# Designing a nanobody against a cadherin domain-containing protein

The target is a cadherin domain-containing protein from a marine sediment metagenome, possibly a single domain of it.

Target sequence: MQDVIYKDPEAKLNYPVDFTDILDDADSTLTGEAAVATKTDGTSDASVIDTLSKSGLVLTVPLKGGADGEDYVIIIKATGNSSGLIGVVSLEMRVRVEEIGNF

Starting nanobody, numbered sequentially rather than by an antibody scheme: QVQLQESGGGLVQAGGSLRLSCAASGNTSSINSMGWYRQAPGKERELVAGIFSFGVTYYADSVKGRFTISRDNAKNTVYLQMNSLKPEDTAVYYCAVNIRISSPILRLKRYWGQGTQVTVSS

This is the structural model for those sequences.
């Protein structure tokens, strides 16, 4: 399974990322959480990420917008509250208009 | 399971360069990302650099412009080119890999290499 999602430009998806197994056993919540979207040409696009939220060691990354045919790498960072260990992971978002029908 | 083999550490004068390597083998199809951390004596382990899909990279501010992470996909090997080294860069450097263990909730597990010592003398 690849870490890839497909999203219609008009859809909004709340994507959960679980940091439990990449941080320390002593950690109970996240600090310093951030996410950055980068297009395949290396430029960033903050418009496709909405305000992050968290519960325990799970960070919810709300994804929105994007241009049909674009691929984004979402770099997602969080720090364990006790250990200070930083985890950085990625998610690929492919934005594609869902085909409903042709005339 | 993935196995990590690090190499390239050593002693170098300030201003010098080193190149670290980390080869991943085993179940590499589930690798989400690879990167380098470092830990100096008496300090917490800190993230140095990461590499992700399509060659997208991340660098800690303290190493931007001096360190370059790269990947050879054919060999499942990540490299850290360290230039303009300073005594403050002295640490054990650890390769790390994040392995996908669950979806659609993205749950990952981090595995560490054995670490390689980098010592920068003034």
């Amino acid at each position: 399974m690849q870490d890839v999602i497909y999203k219609d430009p008009e859809a909004k998806l709340n994507y959960p990322v679980d940091f439990t197994d990449i941080l320390d056993d002593a950690d109970s919540t996240l600090t310093g959480e951030a996410a950055v979207a980068t297009k395949t040409d290396g430029t960033s696009d903050a418009s496709v990420i909405d305000t992050l939220s968290k519960s325990g060691l799970v960070l919810t990354v709300p994804l929105k917008g994007g241009a049909d045919g674009e691929d984004y790498v979402i770099i997602i960072k969080a720090t364990g509250n006790s250990s200070g260990l930083i985890g950085v992971v990625s998610l690929e978002m492919r934005v594609r208009v869902e085909e409903i029908g042709n005339f | 399971q993935v196995q990590l083999q690090e190499s390239g550490g050593g002693l170098v004068q300030a201003g010098g360069s080193l190149r670290l390597s980390c080869a991943a083998s085993g179940n590499t199809s589930s690798i989400n990302s690879m990167g380098w951390y470092r830990q100096a004596p008496g300090k917490e382990r800190e993230l140095v650099a990461g590499i992700f899909s399509f060659g997208v990279t991340y660098y800690a501010d303290s190493v931007k412009g001096r360190f370059t992470i790269s990947r050879d996909n054919a060999k499942n090997t990540v490299y850290l080119q360290m230039n303009s080294l300073k005594p403050e860069d002295t640490a054990v450097y650890y390769c790390a890999v994040n392995i996908r263990i669950s979806s659609p909730i993205l749950r990952l597990k981090r595995y560490w290499g054995q670490g390689t010592q980098v010592t920068v003398s003034s």

All structures and binding outcomes here are computational predictions, and none comes from an experiment.

1. L108Y, in the nanobody's CDR3, is predicted to boost binding. The leucine touches only target V89, while the tyrosine also reaches V17 and D3 and forms a hydrogen bond with D3. A larger ring probably covers this hydrophobic patch better. Nearby, binder L106 trades target D3 for L91, and binder P104 loses a hydrogen bond to target Y15. This variant becomes the baseline.

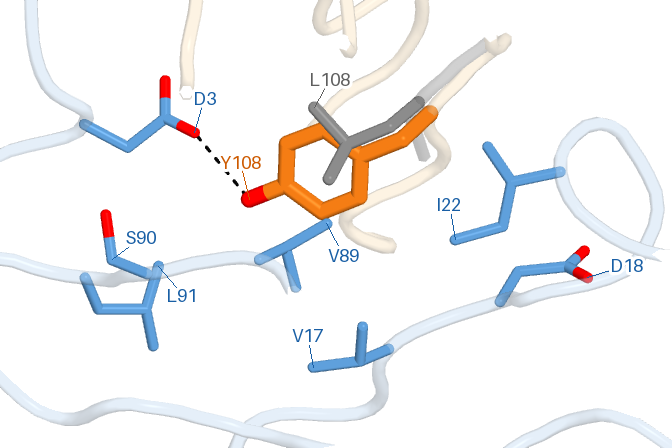
L108Y near target D3, V17 and V89, with the old side chain in gray, the new one in orange and target residues in blue. Throughout, dashed lines are the polar contacts of just the one model drawn; only those that persist from model to model count as bonds in the text.

2. F54N, in CDR2, underperforms the baseline in silico. The phenylalanine lies across target T40, D71, V73 and E92, whereas asparagine keeps only V73, and binder V56 loses touch with target T38 and I75. Even among polar neighbors, a broad ring seems more useful than a small amide. F54 stays.

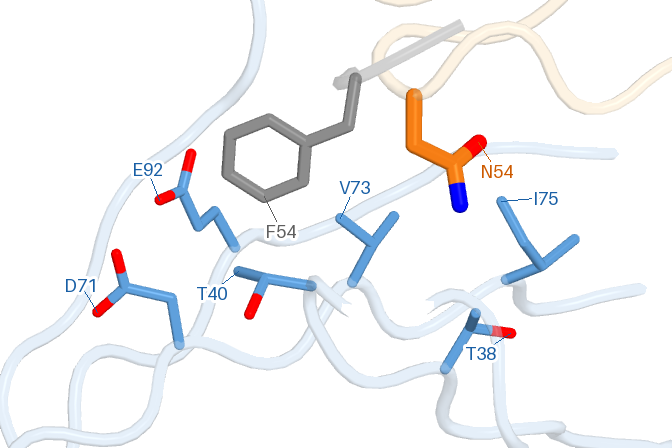
F54N beside target T40, D71, V73 and E92.

3. S30N, in CDR1, leaves predicted binding about where it was. Neither serine nor asparagine makes a lasting contact with the target, so exchanging one small polar side chain for another has little to act on. The baseline keeps S30.

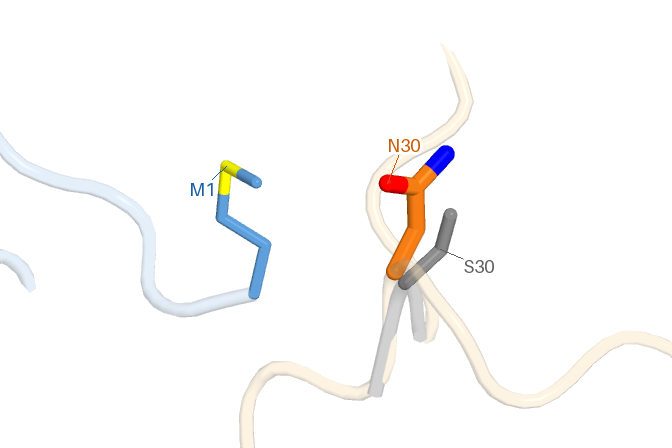
S30N with target M1.

4. Y58I, in CDR2, outperforms the baseline in silico. The tyrosine has no consistent partner in the baseline, but isoleucine settles against target V88. A compact, branched hydrocarbon plausibly fits this valine better than a long ring with a polar tip. Elsewhere, binder Y108 gains contact with target I22, while binder R110 loses its hydrogen bond to that residue's backbone. The new baseline carries L108Y/Y58I.

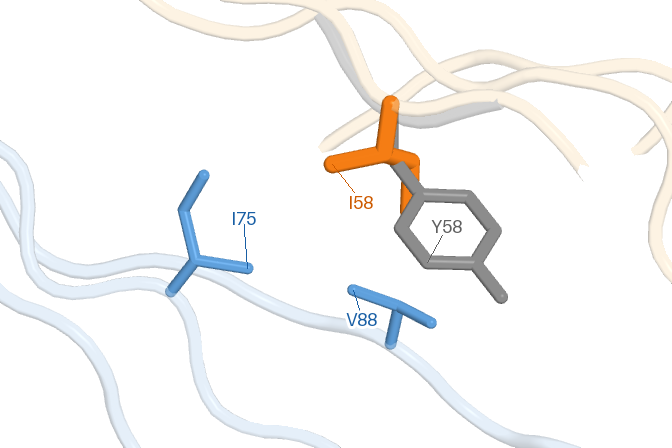
Y58I near target I75 and V88.

5. V56P, also in CDR2, is predicted to diminish binding. The valine rests against target T38, and proline touches V73 instead. Binder F54 shifts too, leaving target T40 and D71 for V4 and L91. Proline restricts the backbone, so it may reshape the loop and draw that ring out of place. V56 is retained.

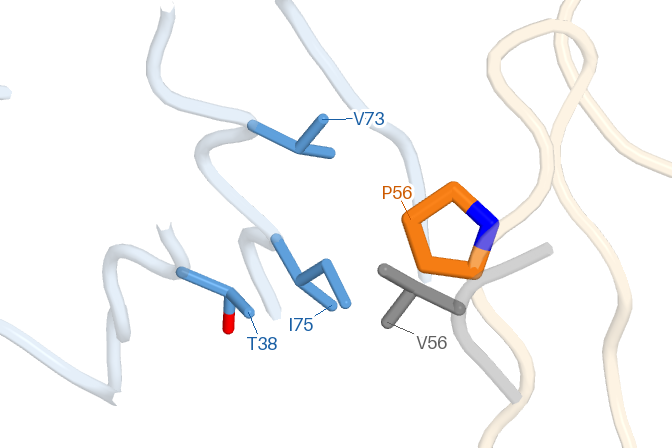
V56P among target T38, V73 and I75.

6. R107Y/R110L, a pair of CDR3 changes, underperforms by a wide margin in silico. In the baseline, binder R107 forms salt bridges with target D18 and D21. Binder R110 pairs backbone to backbone with target D21, lies against I22 and L85, and hydrogen-bonds to the backbone of I86. The variant cannot be placed reliably on the target, so its contacts are unknown. Removing positive charge beside an acidic patch is a plausible cause, but neither change can be blamed individually. Both arginines stay.

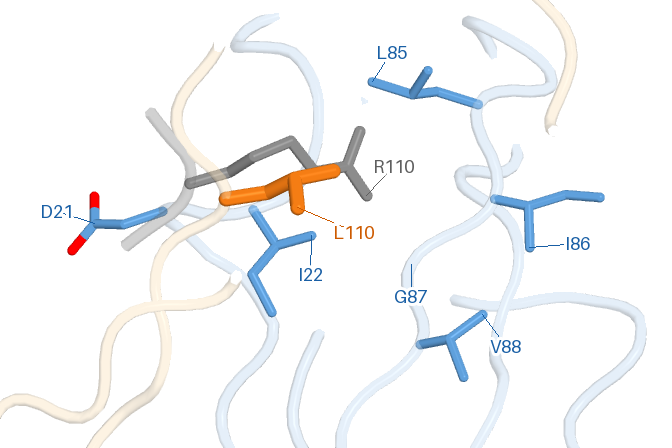
R110L near target D21, I22, L85 and I86, with the variant overlaid on the earlier design's pose.

7. With N98T, in CDR3, predicted binding is essentially unchanged. The asparagine hydrogen-bonds to the backbone of target V88 and touches V89. Threonine gives up both for contact with target I22, while binder R110 regains its hydrogen bond to the I22 backbone. The gains and losses may roughly cancel, and the change is not adopted.

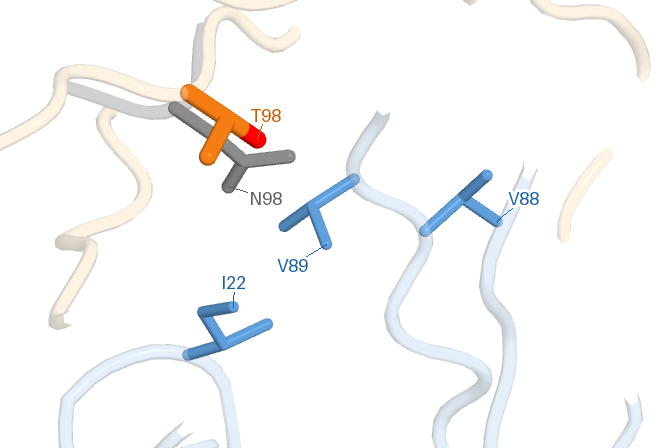
N98T beside target I22, V88 and V89.

8. S30N/N98T performs on a par with the baseline in silico, as each change does alone. Binder position 30 still has no regular partner, and T98 only grazes target I22, V88 and V89. Binder R110 again bonds to the target I22 backbone, while binder W112 loses target L85. The N98 hydrogen bond appears dispensable, though replacing it brings no advantage. Neither change is kept.

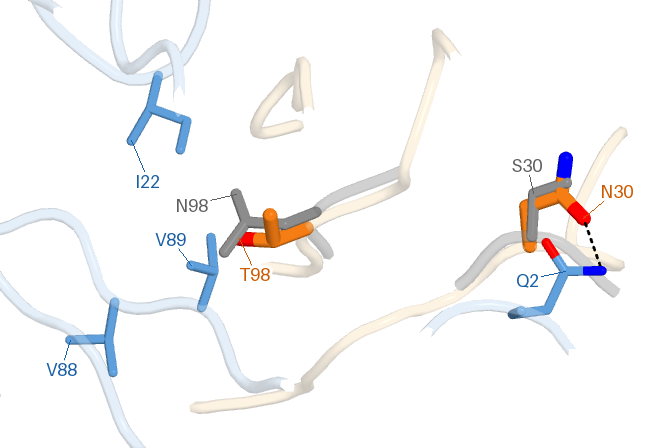
N98T/S30N with target Q2, I22, V88 and V89.

9. S53P, in CDR2, makes little difference to predicted binding. The serine touches and hydrogen-bonds to target Q2, whereas proline leans on V73. Binder F54 adds target Y72, and binder Y108 loses target I22. This looks like an even exchange of polar for hydrophobic contact, and it suggests that CDR2 tolerates proline better here than at 56. S53 remains.

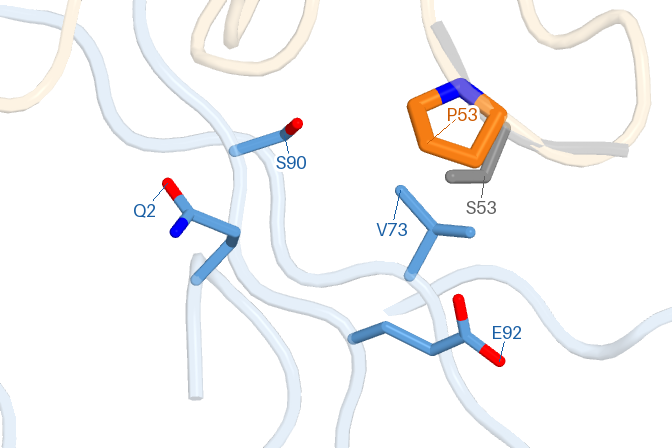
S53P near target Q2 and V73.

10. R110W is predicted to weaken binding. Tryptophan keeps contact with target I22 and adds V88, but loses L85 and the arginine's hydrogen bonds to the D21 and I86 backbones. Binder S33 also loses its bond to the target V88 backbone, and new contacts in CDR1 and CDR2 do not make up the difference. Because even the backbone pairing with D21 disappears, the bulky ring probably displaces this stretch of CDR3. The baseline keeps R110.

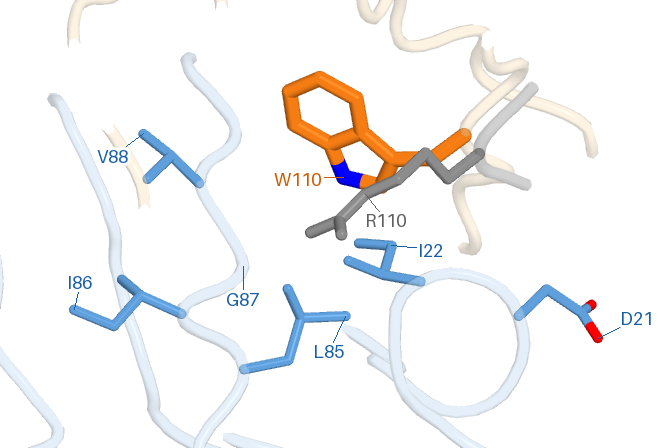
R110W among target D21, I22, I86 and V88.

11. S33T/Y108F, spanning CDR1 and CDR3, outperforms the baseline in silico. Threonine preserves the serine's hydrogen bond to the target V88 backbone and, with its extra methyl group, also touches V89. Phenylalanine stays against target V17 and V89 but gives up I22 and the tyrosine's hydrogen bond to D3, so that bond seems unnecessary. In CDR2, S53 gains target V73 and F54 gains target Y72. Both changes make the surface facing target V89 more hydrophobic, though their separate contributions are unknown. The baseline is now S33T/Y58I/L108F relative to the start.

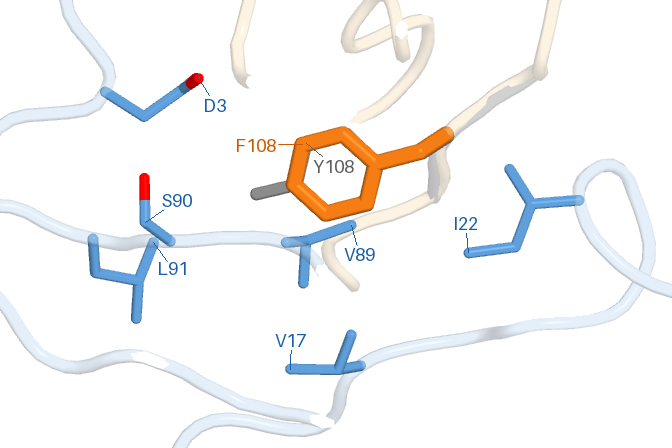
Y108F near target D3, V17, I22 and V89.

12. On this baseline, F54N is predicted to diminish binding sharply. The ring spans target T40, D71, Y72, V73 and E92, and asparagine again holds only V73. Binder S53 loses target V73 and binder V56 loses target T38, while new backbone hydrogen bonds from CDR1 to target Q2 fail to compensate. The phenylalanine appears to support its neighbors' contacts as well as its own, and it stays.

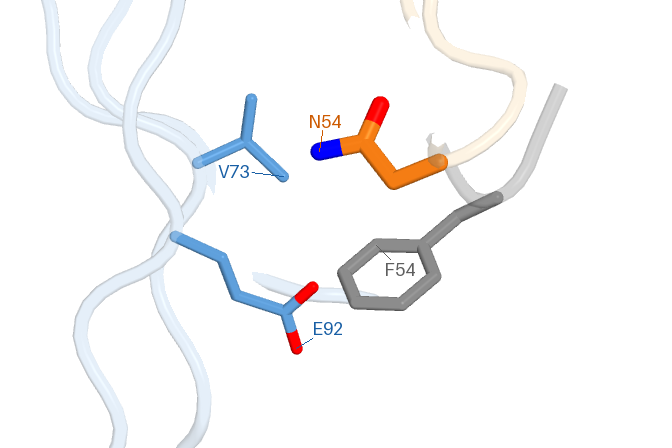
F54N beside target V73 and E92, with the old binder overlaid on the new pose.

13. V56P underperforms this baseline in silico too. Valine touches target T38 and V73, but proline retains only V73. Binder F54 again leaves target T40 and picks up V4 and L91, while binder T33 and S53 lose target V89 and V73, respectively. The recurring shift supports the idea that valine helps position the loop. The change is dropped.

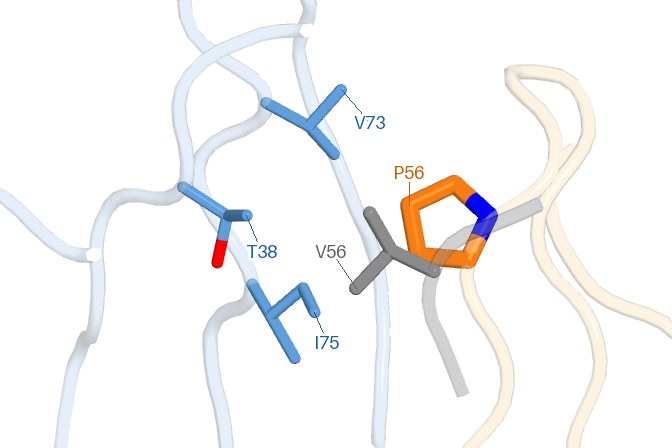
V56P with target T38, V73 and I75.

14. Revisiting S30N has no appreciable effect on predicted binding. As before, neither side chain engages the target consistently, which suggests that this position lies outside the working interface. The baseline stands.

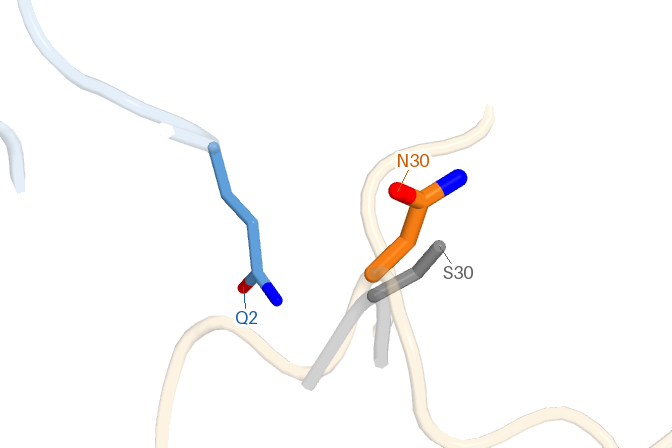
S30N with target Q2.

15. S30N/F54N is predicted to reduce binding. Binder N30 only brushes target Q2, and N54 is once more left with V73 alone. Binder T33, S53 and V56 all lose contacts. Since S30N alone is neutral and F54N alone is harmful, the missing ring is the likely cause. The drop is smaller than for F54N alone on this baseline, although the contacts offer no clear reason. Neither change goes forward.

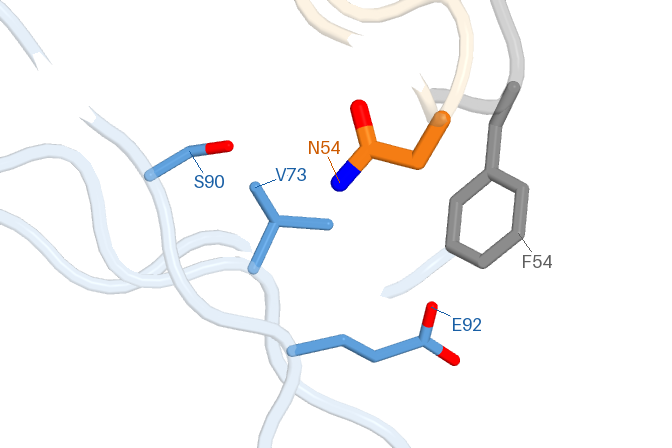
F54N near target V73, S90 and E92, with the old binder overlaid on the new pose.

16. T33P underperforms in silico. Threonine hydrogen-bonds to the target V88 backbone and touches V89, whereas proline merely rests against V88. Binder N98 also loses target V89, although binder N32 gains contact with target S90. Proline has neither a hydroxyl nor a backbone NH to donate, so it probably cannot meet the target strand as serine and threonine do. T33 stays.

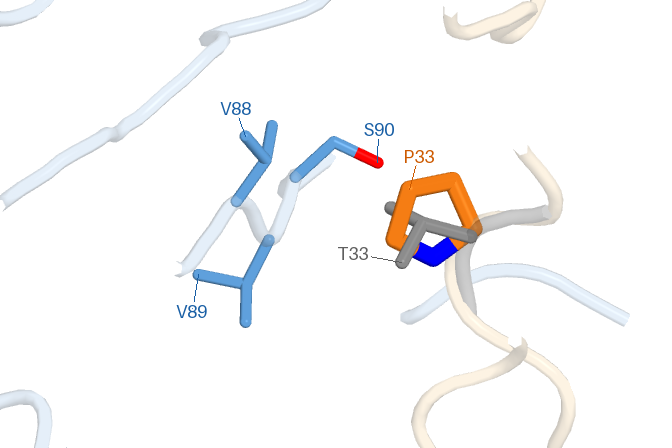
T33P beside target V88, V89 and S90.

17. R107K roughly matches the baseline in silico. Arginine forms salt bridges with target D18 and D21, while lysine touches both but bridges only to D21. A long, positively charged side chain seems to be enough at this acidic patch. With no clear gain, R107 is retained.

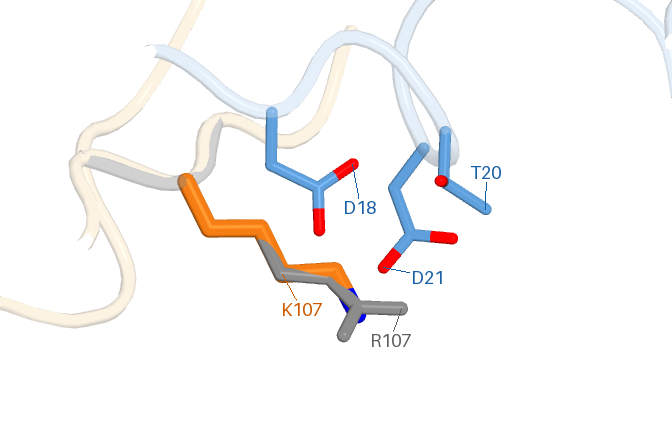
R107K near target D18, T20 and D21.

18. I31F, in CDR1, leaves predicted binding much the same. Isoleucine makes only glancing contact with target M1, and phenylalanine does little more at M1 and Q2. The target's N-terminus apparently offers no pocket for a larger hydrophobic group here. The change is not kept.

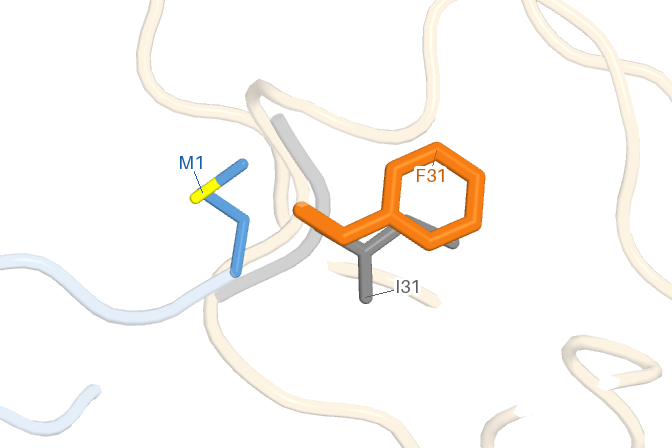
I31F with target M1.

The best design overall comes from variant 11 and carries S33T/Y58I/L108F. It far outperforms the starting nanobody in silico, and its interface is predicted with confidence.

Final sequence: QVQLQESGGGLVQAGGSLRLSCAASGNTSSINTMGWYRQAPGKERELVAGIFSFGVTIYADSVKGRFTISRDNAKNTVYLQMNSLKPEDTAVYYCAVNIRISSPILRFKRYWGQGTQVTVSS

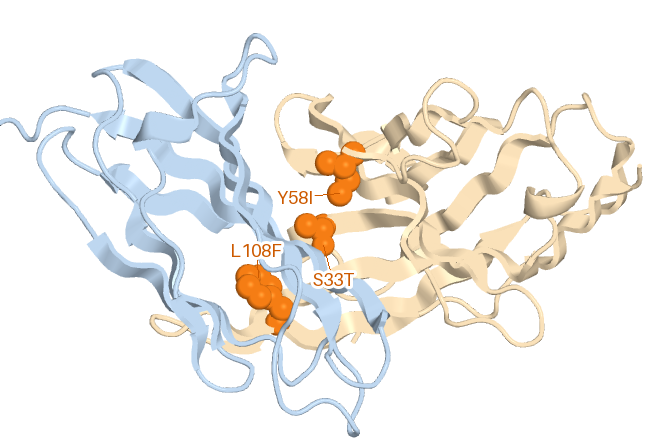
The final complex, with the target in pale blue, the binder in pale orange and the side chains changed by S33T/Y58I/L108F as orange spheres.

The predictions favor a binder that covers the target's hydrophobic strand surfaces and hydrogen-bonds to their exposed backbone. They prefer an aromatic ring at binder 108 against target V17 and V89, and isoleucine at binder 58 against target V88. Binder 33 suits a small hydroxyl-bearing residue that bonds to the target V88 backbone, with threonine paired with F108 in the best design. In CDR2, the predictions favor the broad ring of F54 over target T40, D71 to V73 and E92, with binder V56 alongside against target T38 and V73.

At the acidic patch formed by target D18 and D21, the models accept either arginine or lysine at binder 107. They favor arginine at binder 110, which bonds to the target backbone at D21, I22 and I86. Binder L106 also pairs with the target backbone at P16 and D18, and binder R100 forms a salt bridge with target D3, though neither position was varied.

The predictions argue against asparagine at binder 54, proline at 33 or 56, tryptophan at 110, and replacing the arginines at 107 and 110 together with uncharged residues. The changes tried at binder 30, 31, 53 and 98 are tolerated but bring no predicted benefit.